# Side-chain swaps in an antibody Fv against a RelE/StbE toxin

The target is a bacterial type II toxin-antitoxin system mRNA interferase toxin of the RelE/StbE family.

Target sequence: MQIIYSPKFEREYKRLPVKIKQLAEKKEKLFRVNPFDPKLKTHKLSGRLREFWAFSVDYQHRIVFEFATKNLVYFHAVGTHDVYK

Starting Fv, numbered sequentially along its heavy (H:) and light (L:) chains: VH: EVQLQESGPSLVKPSQTLSLTCSVTGDSITSNSWSWIRKFPGNKLEYMGYIFLDGNAYYHPSLKSRISITRDTSKNQHYLQLSSVTTEDTATYYCANDKLEYWGEGTLVTVSA VL: DIVLTQSPATLSVTPGDSVSLSCRASQSVYEMLHWYQQKSHESPRLLIKYVDTLMSGIPSRFSGSGSGTDFTLSINSVETEDFGMYFCQQSFGEIDTFGGGTKLEIK

Predicted complex (target, then binder):
Amino acid sequence: MQIIYSPKFEREYKRLPVKIKQLAEKKEKLFRVNPFDPKLKTHKLSGRLREFWAFSVDYQHRIVFEFATKNLVYFHAVGTHDVYK
Amino acid sequence: EVQLQESGPSLVKPSQTLSLTCSVTGDSITSNSWSWIRKFPGNKLEYMGYIFLDGNAYYHPSLKSRISITRDTSKNQHYLQLSSVTTEDTATYYCANDKLEYWGEGTLVTVSA
Amino acid sequence: DIVLTQSPATLSVTPGDSVSLSCRASQSVYEMLHWYQQKSHESPRLLIKYVDTLMSGIPSRFSGSGSGTDFTLSINSVETEDFGMYFCQQSFGEIDTFGGGTKLEIK
């Protein structure tokens, strides 16, 4: 599985605390094995974000992503509840 | 907007190689992954394989020894080759994008002596 | 390979009836389950992706539900244009597979 990171995602990732970056890396490894691993709590988004999905980094942080093409995923955003805005 | 069209012979003899072309318009073939699917008599669909946007191909294990999917980026076409065909390869062949949202019209290929 | 089993094989109905078509997977495919319609002499058309996300231009009388191994396509008040074949497809496994199809026909 290949992951492409948006410029928005890269900026938001840089601002994360080191502990959250480490959790995000661990969750990304789970994601590469199975995007629907129960530890990720992956779910579809609704409304204007209906083409997008999110998974949990921790209780507060989410990654917003999209299934682009087979074996290719696009990470759009990372952050707290504001990531859905 | 994206359109796909299969082309190639409709009749192939046993032991020969089946060769089909998929012409893509409305998108670049290097911007997506592209699939081949066939439908047998009796309405069974089989996903045959795909070519990834980097040019690497991936195949159904049952076909791996005799299938080839390639592309020509200058013609915006991708190709299916299936060697050593038998009458059991008689099917309608479709090309599609890898998410199977856009399909060609399909082409019936009959394998008969 | 992940086997998808569709039932019933044929469903005979009168326009206006509501119907449900079943798709069962041999192992969990999570939400990576999609539904297609194929009418005579046409290519398959994607109706619903990821269990319940209706594709643009598909009438709202179509809906999907389920998760894991058990999935349902529902058509509320079948119209004459809805008769044809319906296939489920999974994209979770290393290679995609299709169900055997359900033929929706006029009674």

All structures and outcomes here are computed predictions, not measurements.

## L:Glu31Tyr

The predicted binding call for L:Glu31Tyr is a gain. The glutamate in CDR-L1 lies against target Trp53, and the tyrosine keeps that contact while also reaching target Phe36. An aromatic ring probably suits these two hydrophobic side chains better than a carboxylate does.

The heavy chain adjusts too. H:Ser33 settles against target Thr69, while H:Asn32 loses its hydrogen bond to that residue, H:Asp98 its packing against target Lys70, and H:Lys99 its bond to the backbone of target Ala68. This mutant becomes the running best.

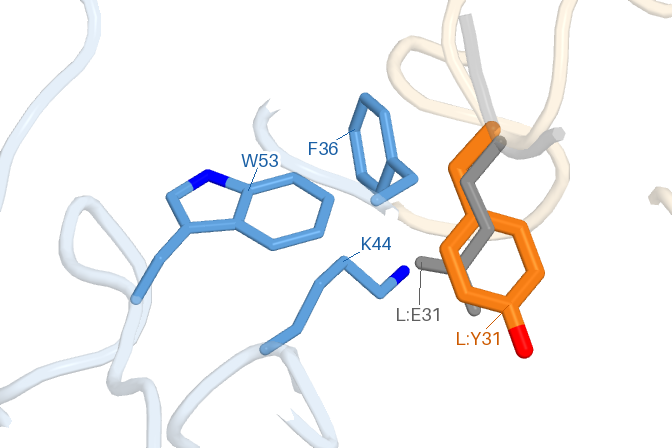
L:Glu31Tyr is shown with the old side chain in gray, the new one in orange, and target Phe36, Lys44 and Trp53 in blue. Each close-up shows one of several predicted models, with close polar atoms joined by dashes; only those that persist from model to model count as bonds in the text.

## H:Phe52Glu

With H:Phe52Glu, modelled binding rises. In the running best, this CDR-H2 phenylalanine rests on target Thr69 and Leu72. The glutamate instead hydrogen bonds to target Thr69 and to both the side chain and backbone of target Asn71, against which it also packs. This polar stretch seems to reward a hydrogen-bond acceptor more than a bare ring. H:Lys99 slips off target Ala68, but the swap is carried forward.

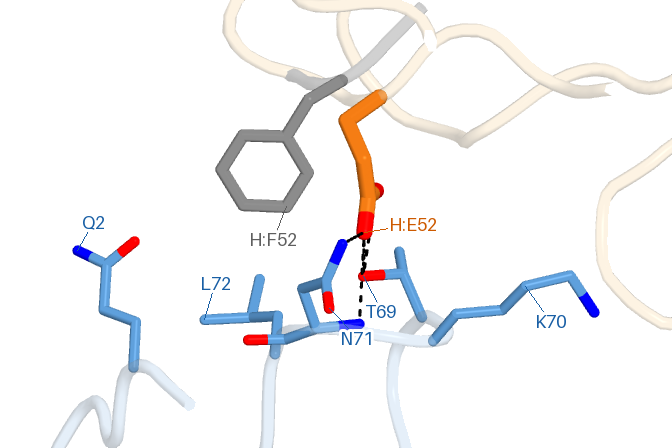
H:Phe52Glu is shown with target Thr69, Lys70, Asn71 and Leu72.

## H:Ser33Arg

Next to the running best, the H:Ser33Arg mutant is predicted to bind far worse. The small CDR-H1 serine sits directly against target Thr69. With arginine, the Fv cannot be placed reliably on the target, so there are no new contacts to read. A long, charged side chain may simply not fit here, and the serine stays.

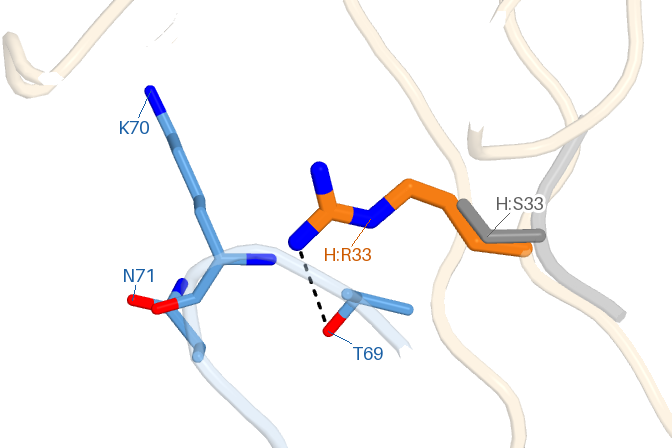
H:Ser33Arg is shown beside target Thr69, Lys70 and Asn71.

## H:Asp98Glu and L:Asp52Asn

Should H:Asp98Glu and L:Asp52Asn be made together, recognition is expected to deteriorate. In CDR-H3, the longer acid still lies against target Thr69 and Lys70 and adds a bond to the lysine's backbone. In CDR-L2, the amide reduces a salt bridge with target Lys44 to a hydrogen bond, and the backbone of L:Tyr50 lets go of that lysine too.

The backbones of L:Ser91 and L:Gly93 pick up target Lys70, and H:Lys99 returns to target Ala68. A looser hold on target Lys44 may outweigh these additions, though the two swaps cannot be judged separately. Neither is kept.

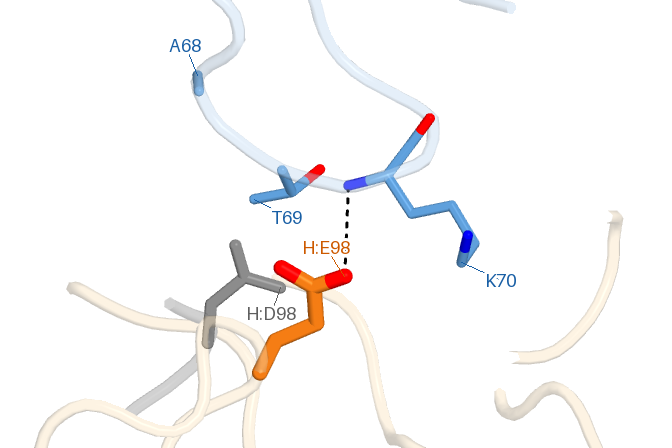
H:Asp98Glu is shown with target Ala68, Thr69 and Lys70.

## L:Gly93Thr

The computed outcome for L:Gly93Thr, compared with the running best, is roughly a wash. The CDR-L3 glycine has no lasting contact with the target, and threonine only grazes target Lys70. There appears to be room for a side chain but little for it to do, so the running best keeps its glycine.

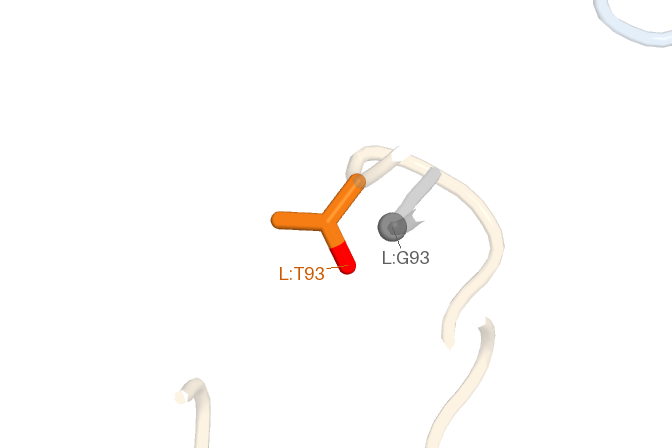
L:Gly93Thr is shown with no target residue near enough to draw.

## L:Lys49Ile

Per the model, L:Lys49Ile probably leaves recognition intact. This framework lysine forms a salt bridge with target Glu51, whereas isoleucine merely brushes target Lys44. The bridge seems to contribute little, as can happen when the cost of pulling charges out of water offsets their attraction. The swap is not adopted.

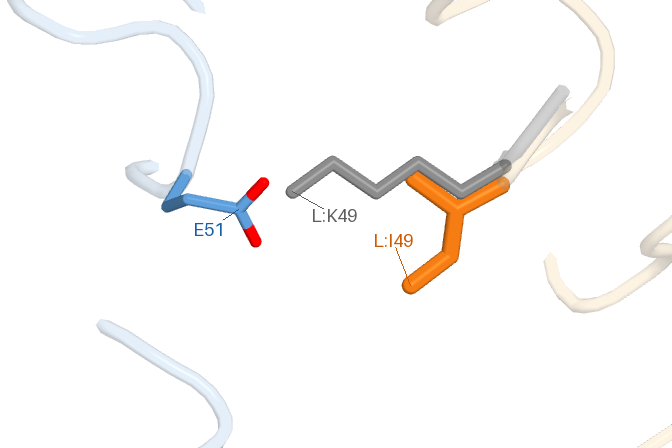
L:Lys49Ile is shown next to target Glu51.

## L:Lys49Leu and L:Asp96Glu

The predicted call for L:Lys49Leu with L:Asp96Glu is a large loss. Both original residues form salt bridges, the framework lysine with target Glu51 and the CDR-L3 aspartate with target Lys70. The mutant yields no trustworthy complex to inspect. Because isoleucine is tolerated at L:49, suspicion falls on the longer acid at L:96, but leucine has a different shape and neither swap is tested alone. Both are dropped.

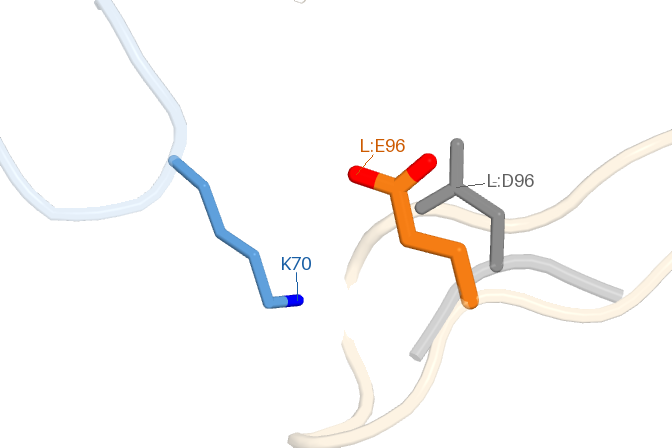
L:Asp96Glu is shown with target Lys70.

## L:Gly93Thr and L:Glu94Asn

Given L:Gly93Thr and L:Glu94Asn together, predicted binding rises. Neither original CDR-L3 residue holds a steady contact. The threonine again just grazes target Lys70, but the backbone of L:Asn94 now hydrogen bonds to it. Elsewhere, H:Lys99 regains its bond to the backbone of target Ala68, and H:Glu52 loses its bond to the side chain of target Asn71.

Since the threonine alone makes little difference, the asparagine is the likely cause, by itself or with its neighbour. The new bond uses the main chain, which suggests a change in how the loop sits. Both swaps join the running best.

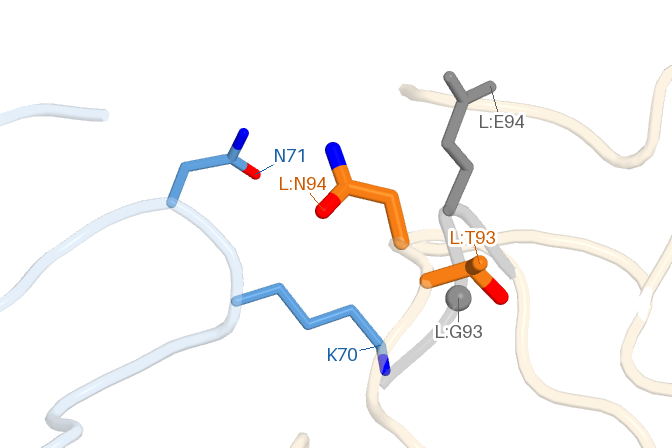
L:Gly93Thr and L:Glu94Asn are shown with target Lys70 and Asn71.

## H:Asp98Tyr and L:Tyr50Asn

Next to the running best, the mutant carrying H:Asp98Tyr and L:Tyr50Asn is modelled to bind worse. The new CDR-H3 tyrosine spreads over target Ala68, Thr69 and Lys70 but lacks the aspartate's bond to that lysine's backbone. In CDR-L2, asparagine retains the contacts with target Lys44 and Trp53, though it offers less surface than a ring.

H:Lys99 trades its bonds to the backbone of target Phe67 and Ala68 for a salt bridge with target Glu51, and L:Asn94 releases target Lys70. Poorer hydrogen bonding along this strand may be the cost, but either swap could be responsible. Neither is carried forward.

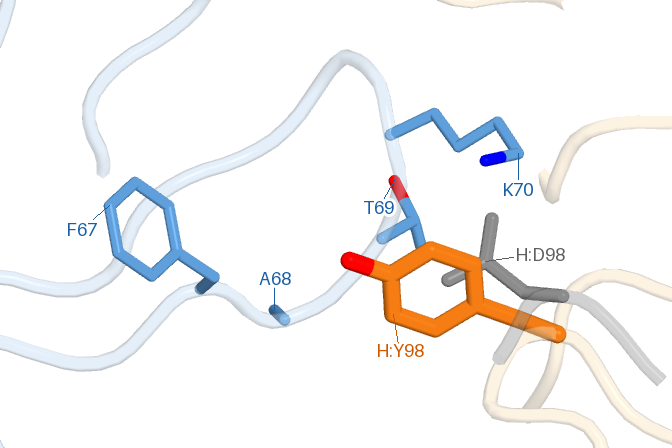
H:Asp98Tyr is shown alongside target Phe67, Ala68, Thr69 and Lys70.

## L:Tyr50Phe

Should L:Tyr50Phe be made, recognition is predicted to deteriorate sharply. Phenylalanine preserves this position's main-chain bond to target Lys44 and still lies on target Trp53, but its other packing partner changes from target Lys44 to Phe67. L:Asn94 also loses its bond to target Lys70. The hydroxyl may help orient the ring, although these modest changes do not explain so large a loss. The tyrosine stays.

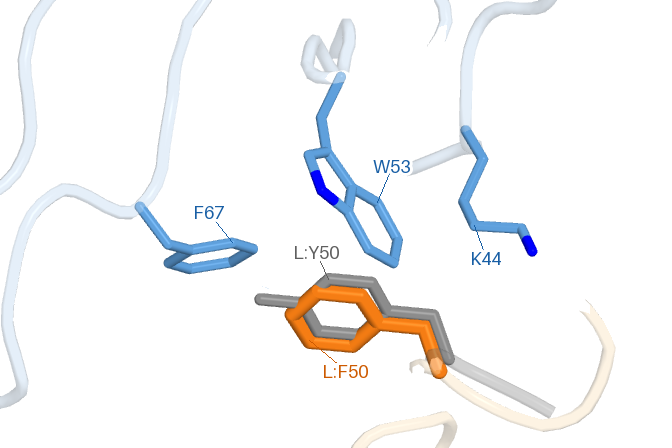
L:Tyr50Phe is shown among target Lys44, Trp53 and Phe67.

## H:Leu53Val and H:Asp98Glu

Against the running best, the computed outcome for H:Leu53Val with H:Asp98Glu is a loss. The CDR-H2 leucine rests on target Thr69, which the shorter valine hardly reaches. In CDR-H3, glutamate packs against target Lys70 and forms a salt bridge with it, but gives up the aspartate's bond to its backbone. L:Asn94 loses that lysine as well. The new charge pair apparently fails to repay the lost packing and hydrogen bonds, though the blame cannot be divided between the swaps. The running best is unchanged.

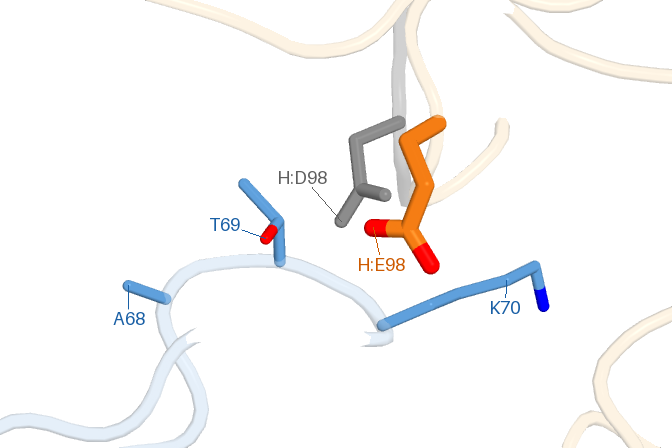
H:Asp98Glu is shown near target Ala68, Thr69 and Lys70.

## L:Thr53Asp

Per the model, L:Thr53Asp probably leaves recognition about where it is. The CDR-L2 threonine hydrogen bonds to target Lys44. Aspartate instead pairs with target Arg50, while coming close to the like charge of target Glu51. The attraction plausibly just offsets the repulsion and the lost bond, and threonine is retained.

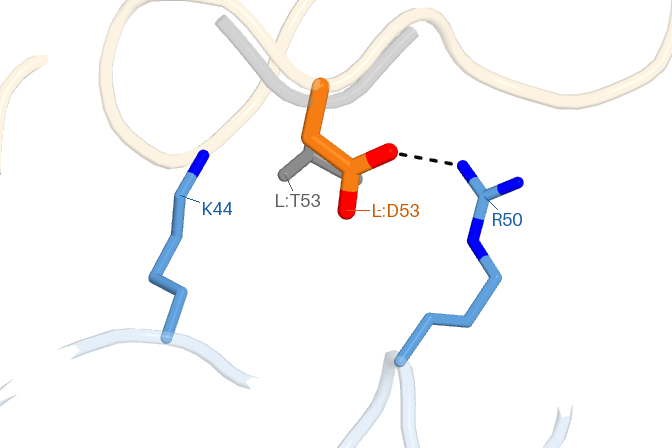
L:Thr53Asp is shown with target Lys44 and Arg50.

## H:Tyr50Met

The predicted binding call for H:Tyr50Met is a heavy loss. This CDR-H2 tyrosine lies against target Lys70 and Asn71 and hydrogen bonds to the asparagine. Methionine keeps only the packing on the lysine.

Nearby, H:Glu52 gains a bond to target Asn71 and the H:Asp98 backbone gains one to target Lys70, while the bonds from H:Lys99 to target Ala68 and from L:Asn94 to target Lys70 disappear. A flexible thioether seems a poor substitute for a rigid ring with a polar tip, and the swap is set aside.

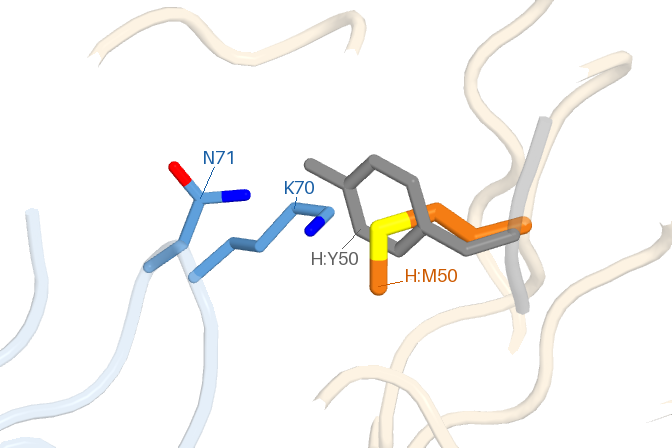
H:Tyr50Met is shown beside target Lys70 and Asn71.

## H:Tyr50Ile and L:Tyr30Asp

With H:Tyr50Ile and L:Tyr30Asp, modelled binding drops steeply. The first swap again removes the ring that meets target Lys70 and Asn71. The second replaces a CDR-L1 tyrosine that hydrogen bonds to target Asn34 and leans on target Phe36. No dependable binding mode emerges for the mutant. Losing H:Tyr50 might be enough, given the methionine result, and a charge beside target Phe36 could add to the damage. Both tyrosines stay.

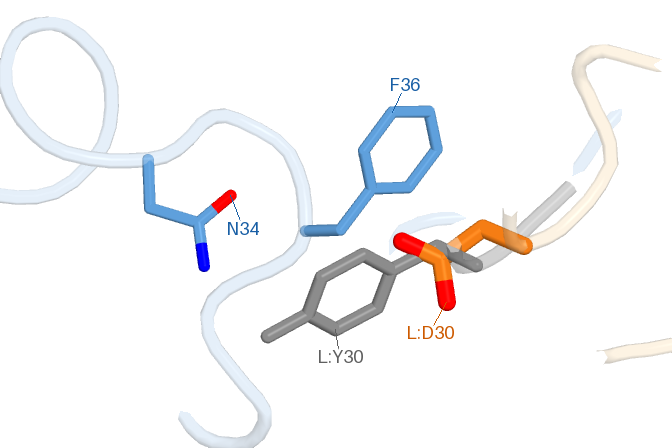
L:Tyr30Asp is shown with target Asn34 and Phe36.

## H:Tyr58Thr

Next to the running best, the H:Tyr58Thr mutant is expected to bind worse. This CDR-H2 tyrosine only skims target Asn71, and threonine makes no persistent contact. H:Glu52 gains a bond to the side chain of target Asn71 but loses its packing there and its bond to that residue's backbone. H:Lys99 also parts from the backbone of target Ala68. The ring may therefore matter indirectly, by supporting its neighbours, and it is retained.

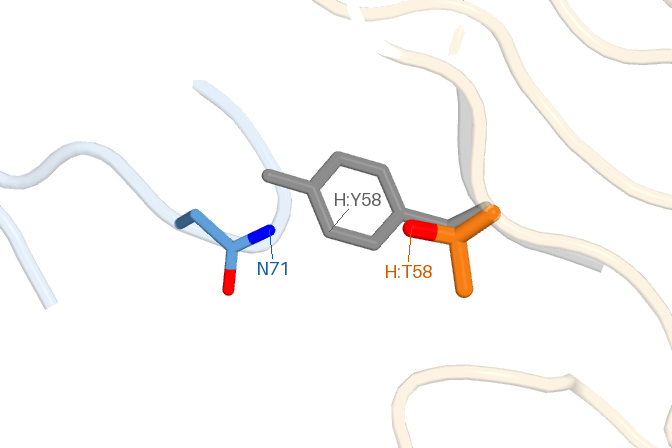
H:Tyr58Thr is shown near target Asn71.

## L:Glu31Tyr, H:Phe52Glu, L:Gly93Thr and L:Glu94Asn together

The overall best design carries these four swaps. It is predicted to bind far better than the starting Fv, and its interface is modelled with confidence.

Final sequence: VH: EVQLQESGPSLVKPSQTLSLTCSVTGDSITSNSWSWIRKFPGNKLEYMGYIELDGNAYYHPSLKSRISITRDTSKNQHYLQLSSVTTEDTATYYCANDKLEYWGEGTLVTVSA VL: DIVLTQSPATLSVTPGDSVSLSCRASQSVYYMLHWYQQKSHESPRLLIKYVDTLMSGIPSRFSGSGSGTDFTLSINSVETEDFGMYFCQQSFTNIDTFGGGTKLEIK

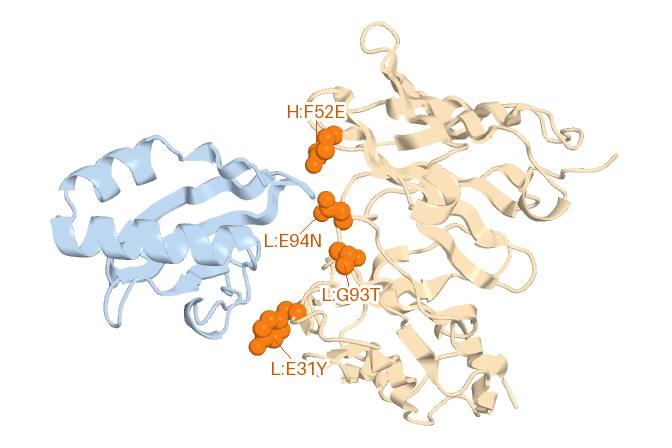
The whole final complex is shown with the target in pale blue, the Fv in pale orange and the changed side chains as orange spheres.

## What the predictions favor against this target

Along target residues Phe67 to Asn71, the predictions favor well-placed hydrogen bonds, many to the backbone. H:Glu52, H:Asp98 and H:Lys99 supply these, while H:Tyr50 offers both a ring and a hydroxyl. Target Lys70 is also held by the charge of L:Asp96 and the backbone of L:Asn94. Target Thr69 rests against the small H:Ser33 and the aliphatic H:Leu53.

Around target Phe36 and Trp53, they favor tyrosines at L:30, L:31 and L:50, with L:Asp52 pairing with target Lys44. The case for L:Tyr30, L:Asp52, L:Asp96, H:Leu53 and H:Asp98 is less firm, because these are changed only in pairs.

The predictions argue against arginine at H:33 and against giving up the tyrosines at H:50, H:58 or L:50, where even phenylalanine falls far short. Every mutant that enlarges H:Asp98 also fares worse. There is some latitude at L:49, L:53 and L:93, and an added salt bridge does not by itself ensure better predicted binding when it displaces existing hydrogen bonds.